# Nanobody variants against a Maritimibacter protein

The target was the beta-lactamase hydrolase-like protein phosphatase-like domain-containing protein from Maritimibacter.

Target sequence, possibly one domain of the protein: MHMNKLDDKVTVSPQIAVTDVAEIAAQGYTGLMCNRPDGEDPGQPTWAEIEAAAKEAGLKTYFLPVQSRPEAESAAEGFAAAMDENDQLFAYCRSGTRCQLIYQAAKARA

Starting nanobody, numbered sequentially along the chain: DVQLVESGGGLVQPGGSLRLSCAASGFTFSTYPMSWFRQAPGKEREFIGAILRKSGRTYYAVSEKGRFTISRDNSKNTLYLQMNSLRPEDTAVYYCAAANNVSVRLKNQREIYWGQGTLVTVSS

A model of the two together, with the target as the first chain:
């Protein structure tokens, strides 16, 4: 699992597998954020599959899909709210880049 | 007080098997997701796998595919790790962990409890 810690509370990652969710929870994250729309690549886990595993593992879930990098601002308010609600937030998209841009937009609003 | 106490570690030959136990007290065992970790000398603590609270569904790290089995017995407040086909690289201190979210003033926090660990040595 390749992850990038942006600060003391926020980690971003490329696409995760359903089987990674229990590890994310076990490592101390409290919230799981998906910034990736369903159906971008063959074999991509659906949000429904990831969400089900996350809820079973006790994670709070957030679905704020962003289709492209220029649209990162559209999720900034929701991302900022998730940051405020969680000690440790784990966010993923396809490569982690959209998550990082959304995070930067969210930080600019604080 | 929350307590997690691992047992069942020891010296085993390569190719052998061990079953580790984790006795839990001080919390409602059946409502917690439980997990196993290990730490080999000079390495960071490594996730092995987890068993979820409601479904009992298990998830394993890719590196442990097929050799280890996690189970739980809620009537005995005990978590188990069955390890088969052991190799020298499995030598480590094995820890169980219990983690759950707690809401404090509209903020989710993660409570994680760790056992003291049990040593497994795989050597000929």
């Amino acid at each position: 699992m390749h992850m990038n810690k942006l600060d003391d509370k926020v980690t971003v990652s490329p696409q995760i597998a359903v089987t990674d969710v229990a590890e994310i929870a076990a490592q101390g994250y409290t919230g799981l954020m998906c910034n990736r729309p369903d159906g971008e690549d063959p074999g991509q886990p659906t949000w429904a599959e990831i969400e089900a595993a996350a809820k079973e593992a006790g994670l709070k879930t957030y679905f704020l899909p962003v289709q492209s990098r220029p649209e990162a601002e559209s999720a900034a308010e929701g991302f900022a709210a998730a940051m405020d609600e969680n000690d440790q937030l784990f966010a993923y998209c396809r490569s982690g880049t959209r998550c990082q841009l959304i995070y930067q937009a969210a930080k600019a609003r604080a | 007080d929350v307590q997690l106490v691992e047992s069942g570690g020891g010296l085993v030959q390569p190719g052998g098997s061990l079953r580790l136990s984790c006795a839990a007290s001080g919390f409602t065992f059946s409502t917690y997701p439980m997990s196993w970790f290990r730490q080999a000398p000079g390495k960071e603590r490594e996730f092995i796998g987890a068993i979820l609270r409601k479904s009992g569904r298990t998830y394993y790290a890719v590196s442990e595919k097929g050799r280890f089995t996690i189970s739980r017995d809620n009537s005995k407040n005990t978590l188990y790790l069955q390890m088969n086909s052991l190799r020298p690289e499995d030598t480590a201190v094995y820890y169980c962990a219990a983690a759950n979210n707690v809401s404090v003033r509209l903020k989710n926090q993660r409570e994680i409890y760790w056992g003291q660990g049990t040593l497994v040595t795989v050597s000929s």

All structures and outcomes here were predicted by computation, and none was measured.

## Design 1: I112V

Owing to I112V, the complex was predicted to weaken relative to the starting design. Ile112, in the binder's CDR3 loop, had only grazed the target's Ala26, Gln27 and Gly28. Valine is just one carbon smaller, yet the variant could not be placed reliably on the target. Such light contacts did not readily explain the loss. The starting design remained the running best.

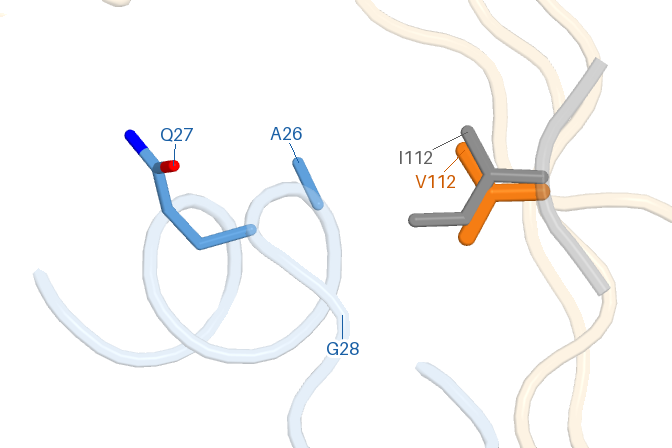
I112V beside target Ala26, Gln27 and Gly28, with the old side chain in gray, the new one in orange and target residues in blue. These views use one predicted model apiece and draw its polar contacts as dashes; the text follows the consensus of the predictions, so the two can differ.

## Design 2: R110T

The computed verdict on R110T was reduced binding. Arg110 in CDR3 had hydrogen-bonded to the target backbone at Ala25 and Ala57 and lain against Ala25, Gly28 and Thr30. The short, branched threonine probably could not reach as far, although the variant's binding position was too uncertain to check this. The mutation was dropped.

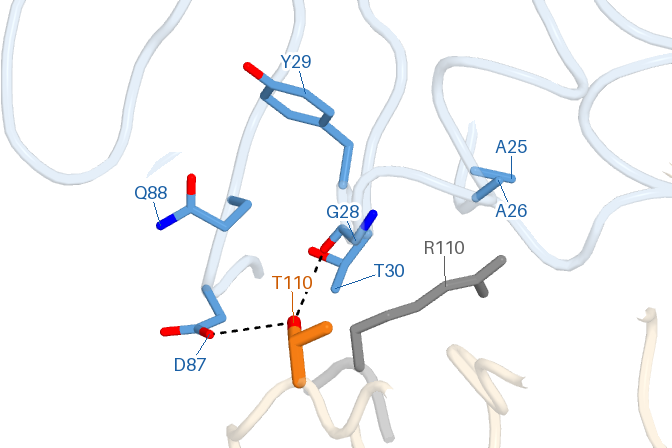
R110T among target residues including Ala25, Gly28, Thr30 and Asp87.

## Design 3: A99V and R110A

There was reason to expect that A99V with R110A made binding much stronger. Both lay in CDR3. Ala99 had only brushed the target's Ala25, whereas the larger Val99 made a nonpolar contact with its Ala26. Ala110 gave up the arginine's hydrogen bonds and simply rested on target Gly28.

Nearby, binder Asn101 gained hydrogen bonds to the target backbone at Ala25 and Tyr29, and binder Asn108 bonded to target Lys60. A small residue at 110 may have let the loop settle more favorably, but neither mutation was tried alone, so the credit belonged to the pair. This became the running best.

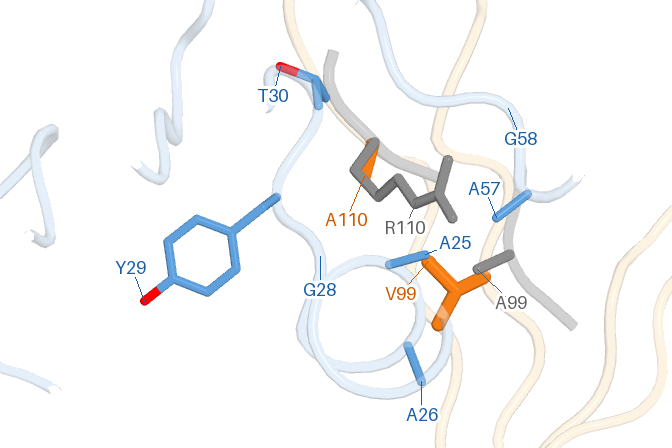
R110A and A99V with target residues including Ala25, Ala26, Gly28 and Ala57.

## Design 4: R53P and N108F

Under R53P and N108F, the modelled interface became stronger. In CDR2, Arg53 had made no lasting contact, and Pro53 only skimmed target Glu56. In CDR3, Asn108 had hydrogen-bonded to the target's Lys60 and the backbone of its Asp84. Phe108 instead lay across target Thr30, Lys60, Glu85 and Asn86, while its backbone paired with those of Glu85 and Asp87.

Polar residues such as threonine and lysine also have nonpolar carbons, which plausibly gave the ring a surface to cover. Binder Asn101 meanwhile shifted its hydrogen bonds to the target backbone at Thr30 and Gly58. Both mutations were carried forward, their separate effects unknown.

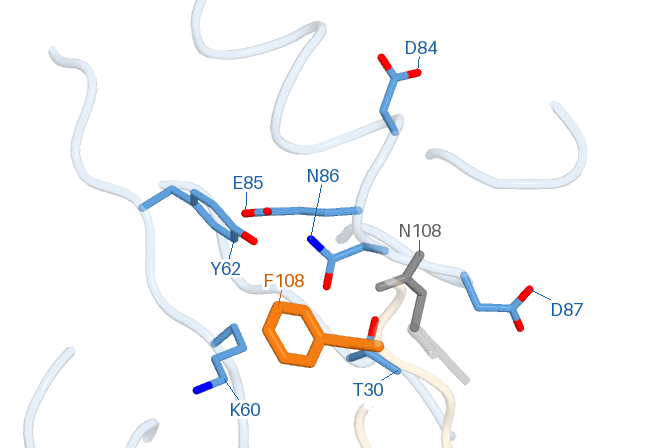
N108F with target Thr30, Lys60, Tyr62 and Asp84 through Asp87.

## Design 5: P33L

Owing to P33L, the predicted complex strengthened. Pro33 in CDR1 had sat against target Ala57, and Leu33 kept that contact while also reaching Ala26. Alanines on a helix expose small nonpolar patches, and leucine seemed well sized to bridge these two. The gain came even though binder Val99 lost its contact with target Ala26. This design became the running best.

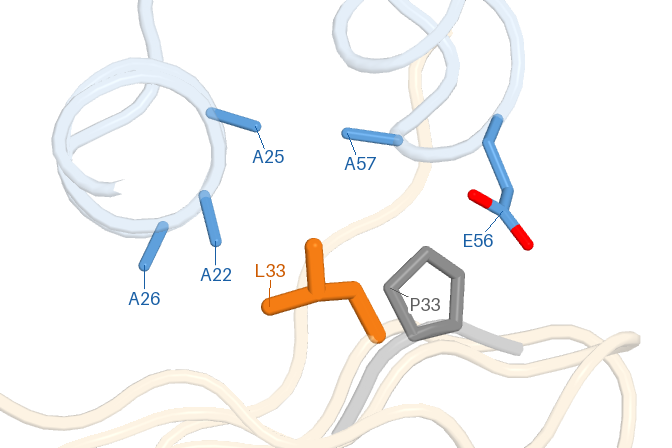
P33L with target Ala22, Ala25, Ala26, Glu56 and Ala57.

## Design 6: L52R and F108K

The verdict on L52R with F108K was sharply reduced predicted binding. Leu52 in CDR2 had leaned on target Glu56 and Ala57, while Phe108 had covered the target patch around Thr30 and Lys60. With both replaced by positive residues, no dependable binding position emerged.

Nearby acidic residues might have seemed inviting, but burying a charge is costly, and Lys108 may also have been repelled by target Lys60. Either mutation could have been responsible, and neither was kept.

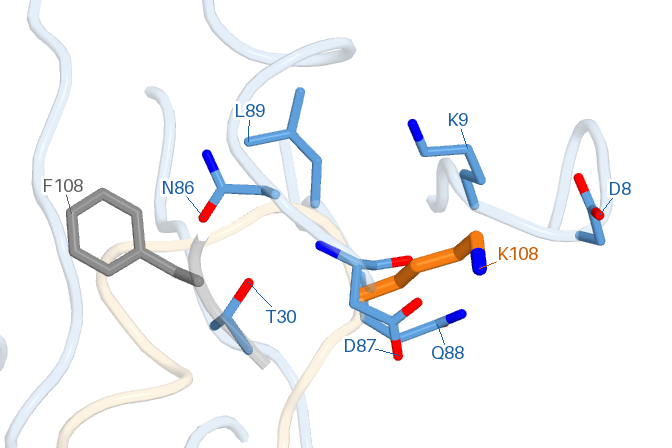
F108K laid onto the earlier design's pose, with target residues including Thr30, Asn86 and Asp87.

## Design 7: F108S and A110P

F108S with A110P gave reason to expect far weaker binding. Phe108 had occupied its patch and Ala110 had met target Gly28, but neither replacement stayed in contact with the target. Binder Asn101 also lost its hydrogen bonds to target Thr30 and Gly58, although Val99 regained target Ala26.

Serine offers little nonpolar surface and proline restricts the backbone, so either could have unseated this stretch of CDR3. The running best was unchanged.

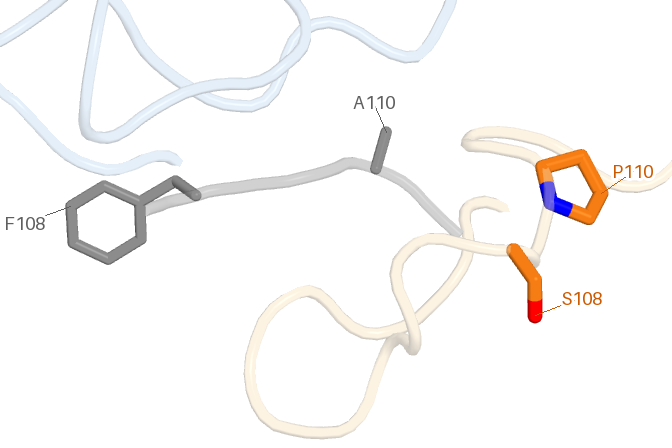
F108S and A110P, with the old binder laid onto the new pose and no target residue near enough to draw.

## Design 8: S35F and K107A

Under S35F and K107A, the computed interface became much weaker. Ser35 in CDR1 had been at the edge of contact with target Ala26, and Lys107 in CDR3 had rested on target Glu85. The variant's placement was too uncertain to read new contacts. A bulky ring at 35 may have crowded the target helix, but loss of the lysine could also have mattered. Both mutations were discarded.

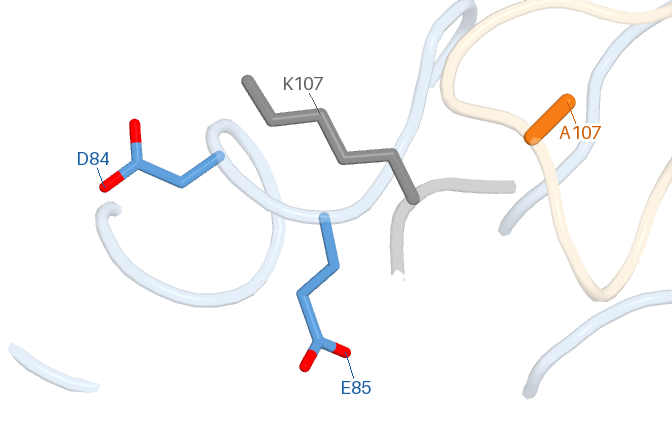
K107A laid onto the earlier design's pose, beside target Asp84 and Glu85.

## Design 9: L106N and F108L

With L106N and F108L, the complex was predicted to hold about as before. CDR3 position 106 stayed peripheral, with leucine grazing target Glu85 and asparagine grazing Asp84 as well. Leu108 covered less than the ring had, but still contacted target Thr30 and Lys60 and kept the backbone pairing with Glu85 and Asp87.

This suggested that a sizeable nonpolar side chain at 108 could serve without being aromatic. With no clear gain, design 5 remained the running best.

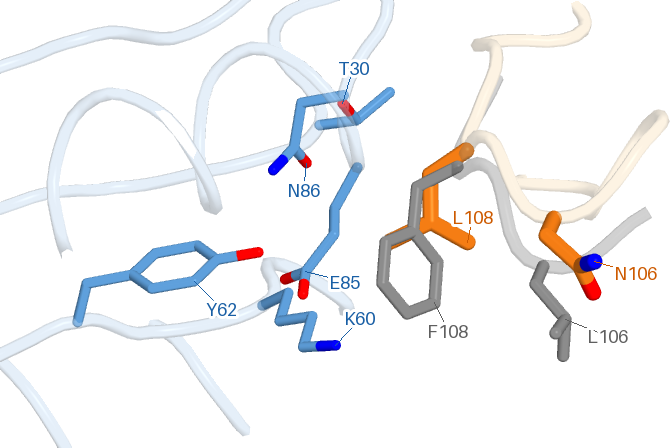
F108L and L106N with target Thr30, Lys60, Tyr62, Glu85 and Asn86.

## Design 10: L52A and F108G

The modelled verdict on L52A with F108G was greatly reduced binding. Ala52 lost the leucine's contact with target Ala57 and scarcely reached Glu56. Gly108 made backbone hydrogen bonds to target Thr30 and Asp87 but had no side chain to cover the patch.

Backbone bonding apparently could not make up for stripping nonpolar surface from both loops, and glycine may also have loosened CDR3. Neither mutation was kept.

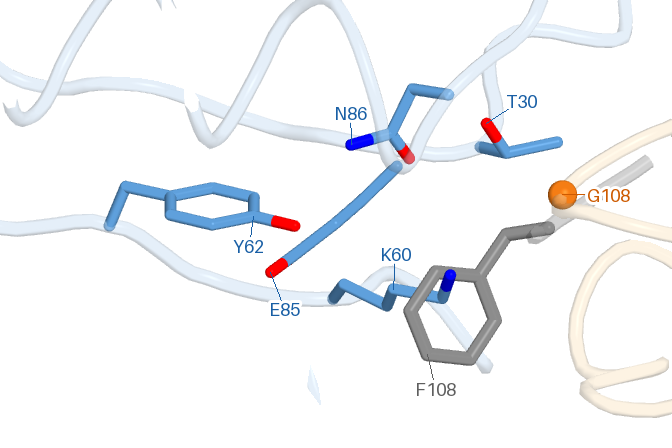
F108G with target Thr30, Lys60, Tyr62, Glu85 and Asn86.

## Design 11: S35I and S55A

There was reason to expect weaker binding from S35I with S55A. Ile35 pressed on target Ala26, which serine had hardly reached, while binder Leu33 shifted from the target's Ala26 and Ala57 to its Ala25. In CDR2, Ala55 lacked the hydroxyl of Ser55 and lost the hydrogen bond to target Glu56.

The new contact thus came at the expense of existing ones, and either loss might have explained the result. The running best stood.

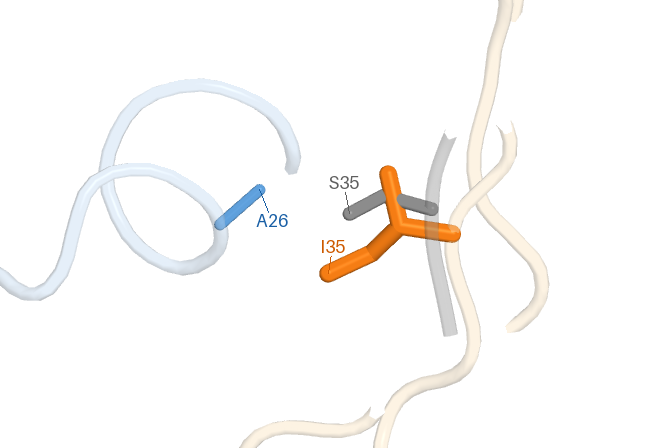
S35I beside target Ala26.

## Design 12: A110L

Under A110L, the predicted interface became far weaker. Leu110 touched target Gly28, as alanine had, and even added a backbone hydrogen bond to Asp87. However, binder Phe108 came away from target Thr30, and binder Lys107 traded its contact with target Glu85 for a hydrogen bond to the Asp84 backbone.

Because this mutation came alone, it showed a clear preference for alanine over leucine. The extra bulk probably displaced the neighboring part of CDR3, and Ala110 was retained.

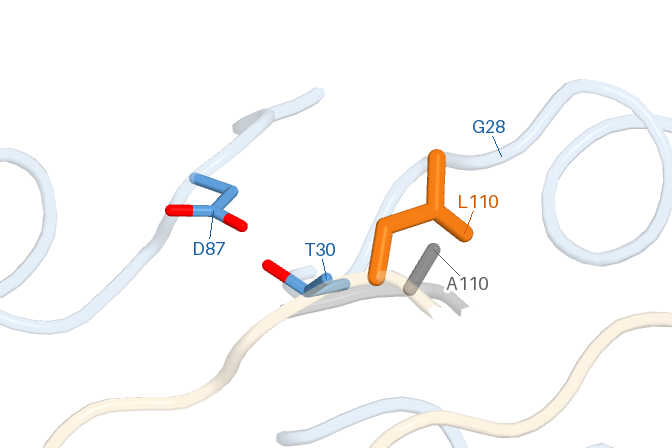
A110L with target Gly28, Thr30 and Asp87.

## Design 13: L33Y and F108Y

Owing to L33Y and F108Y, the modelled complex weakened. Tyr33 kept the leucine's contacts, spread onto target Ala22 and Ala25, and hydrogen-bonded to the Ala22 backbone. Tyr108 kept most of the phenylalanine's contacts but lost target Asn86.

Elsewhere, gains such as a hydrogen bond from binder Tyr59 to target Glu56 came with losses, including binder Leu52's contact with target Ala57 and binder Asn101's bond to target Thr30. These mixed changes pointed to no single cause, and both mutations were dropped.

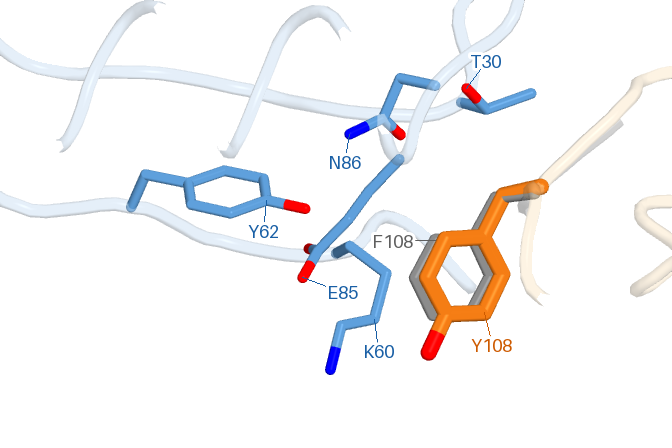
F108Y with target Thr30, Lys60, Tyr62, Glu85 and Asn86.

## Design 14: K107R

The computed verdict on K107R was essentially unchanged binding. Arg107 kept the lysine's contact with target Glu85 and added a salt bridge to Asp87 and hydrogen bonds to the backbone of Asp84 and Asn86. It also approached the target's positive Lys9. That repulsion, or the cost of removing water from polar groups, may have offset the gains. Lys107 stayed.

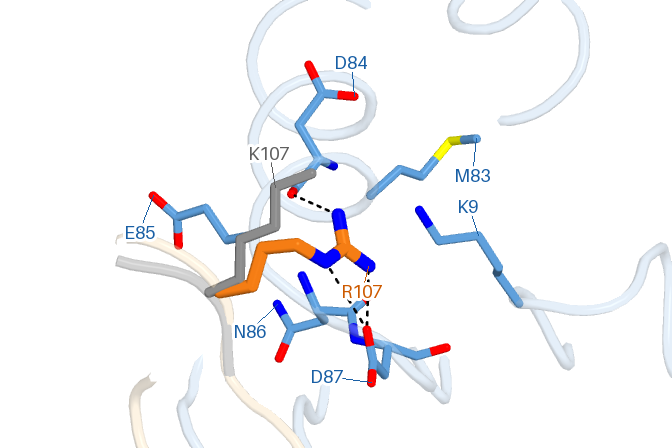
K107R with target Lys9 and Met83 through Asp87.

## Design 15: R57K

There was reason to expect that R57K made binding neither stronger nor weaker. Arg57 in CDR2 had formed a salt bridge with target Glu56, whereas Lys57 only brushed it. The bridge apparently contributed little, as often happens when water competes for both charges. The running best was kept.

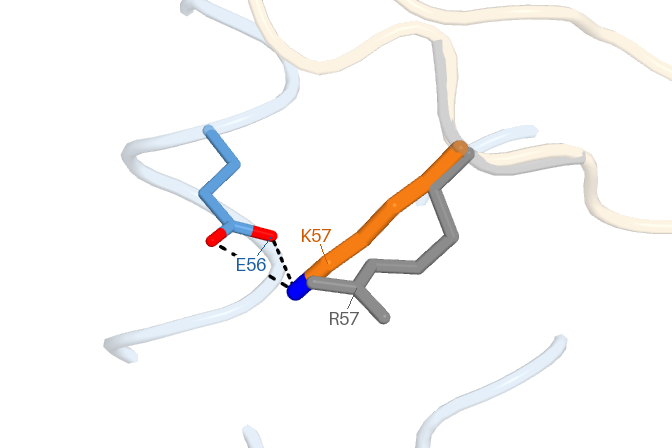
R57K beside target Glu56.

## Design 16: R57S and I112F

Under R57S and I112F, the predicted interface stayed about as strong. Ser57 gave up both the positive charge and the salt bridge to target Glu56. Phe112 settled against target Gln27, which isoleucine had only grazed, and binder Lys107 lost contact with target Glu85. The result fitted a dispensable salt bridge, though opposing effects could have cancelled. Neither mutation was adopted.

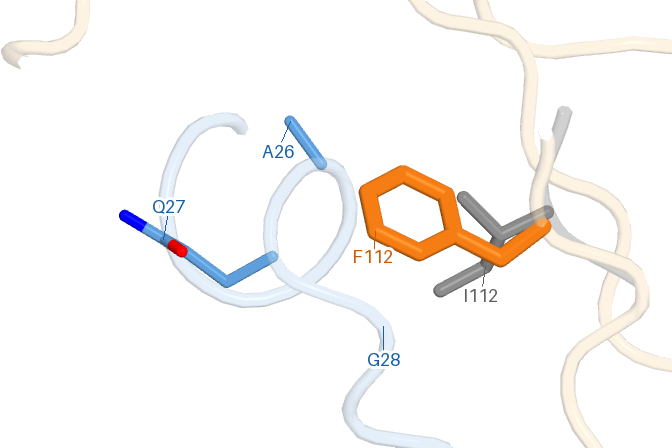
I112F with target Ala26, Gln27 and Gly28.

## The best design and what the predictions favored

Design 5 was the best overall, with far stronger predicted binding than the start and a confidently modelled interface. It carried P33L, R53P, A99V, N108F and R110A.

Final sequence: DVQLVESGGGLVQPGGSLRLSCAASGFTFSTYLMSWFRQAPGKEREFIGAILPKSGRTYYAVSEKGRFTISRDNSKNTLYLQMNSLRPEDTAVYYCAAVNNVSVRLKFQAEIYWGQGTLVTVSS

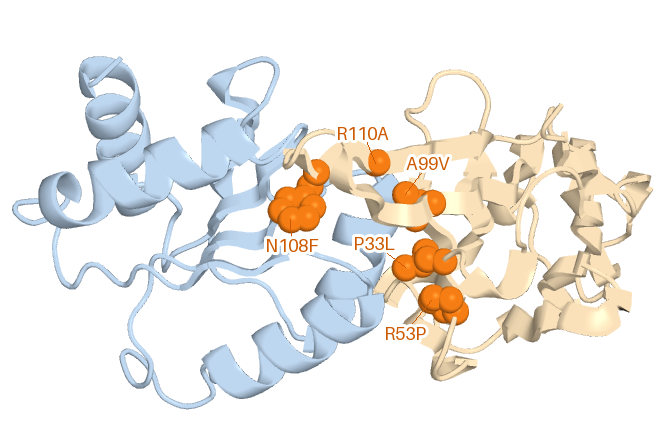
The whole final complex, with the target in pale blue, the binder in pale orange and side chains that differ from the start as orange spheres.

The predictions favored nonpolar cover for the target's alanine-rich helical surface. Binder Leu33 bridged target Ala26 and Ala57, and binder Leu52 lay on target Glu56 and Ala57. The binder's Phe37, Phe47 and Tyr59 lined the target helix from Thr19 to Gln27, while its Asn101 bonded to the target backbone, though these four were never varied. At target Glu56, the hydrogen bond from binder Ser55 seemed prudent to keep, whereas the Arg57 salt bridge appeared optional.

In CDR3, the favored designs placed phenylalanine or leucine at 108, over target Thr30 and Lys60, with its backbone paired to Glu85 and Asp87. They had a small alanine at 110 against target Gly28, and accepted lysine or arginine at 107.

The predictions argued against leucine or threonine at binder position 110 and valine at 112. Paired mutations warned, less directly, against bulk at 35, tiny or charged residues at 52 and 108, proline at 110, and tyrosines at 33 and 108 together. Overall, they favored nonpolar side chains sized to their sites, and extra hydrogen bonds or salt bridges were no guarantee of a gain.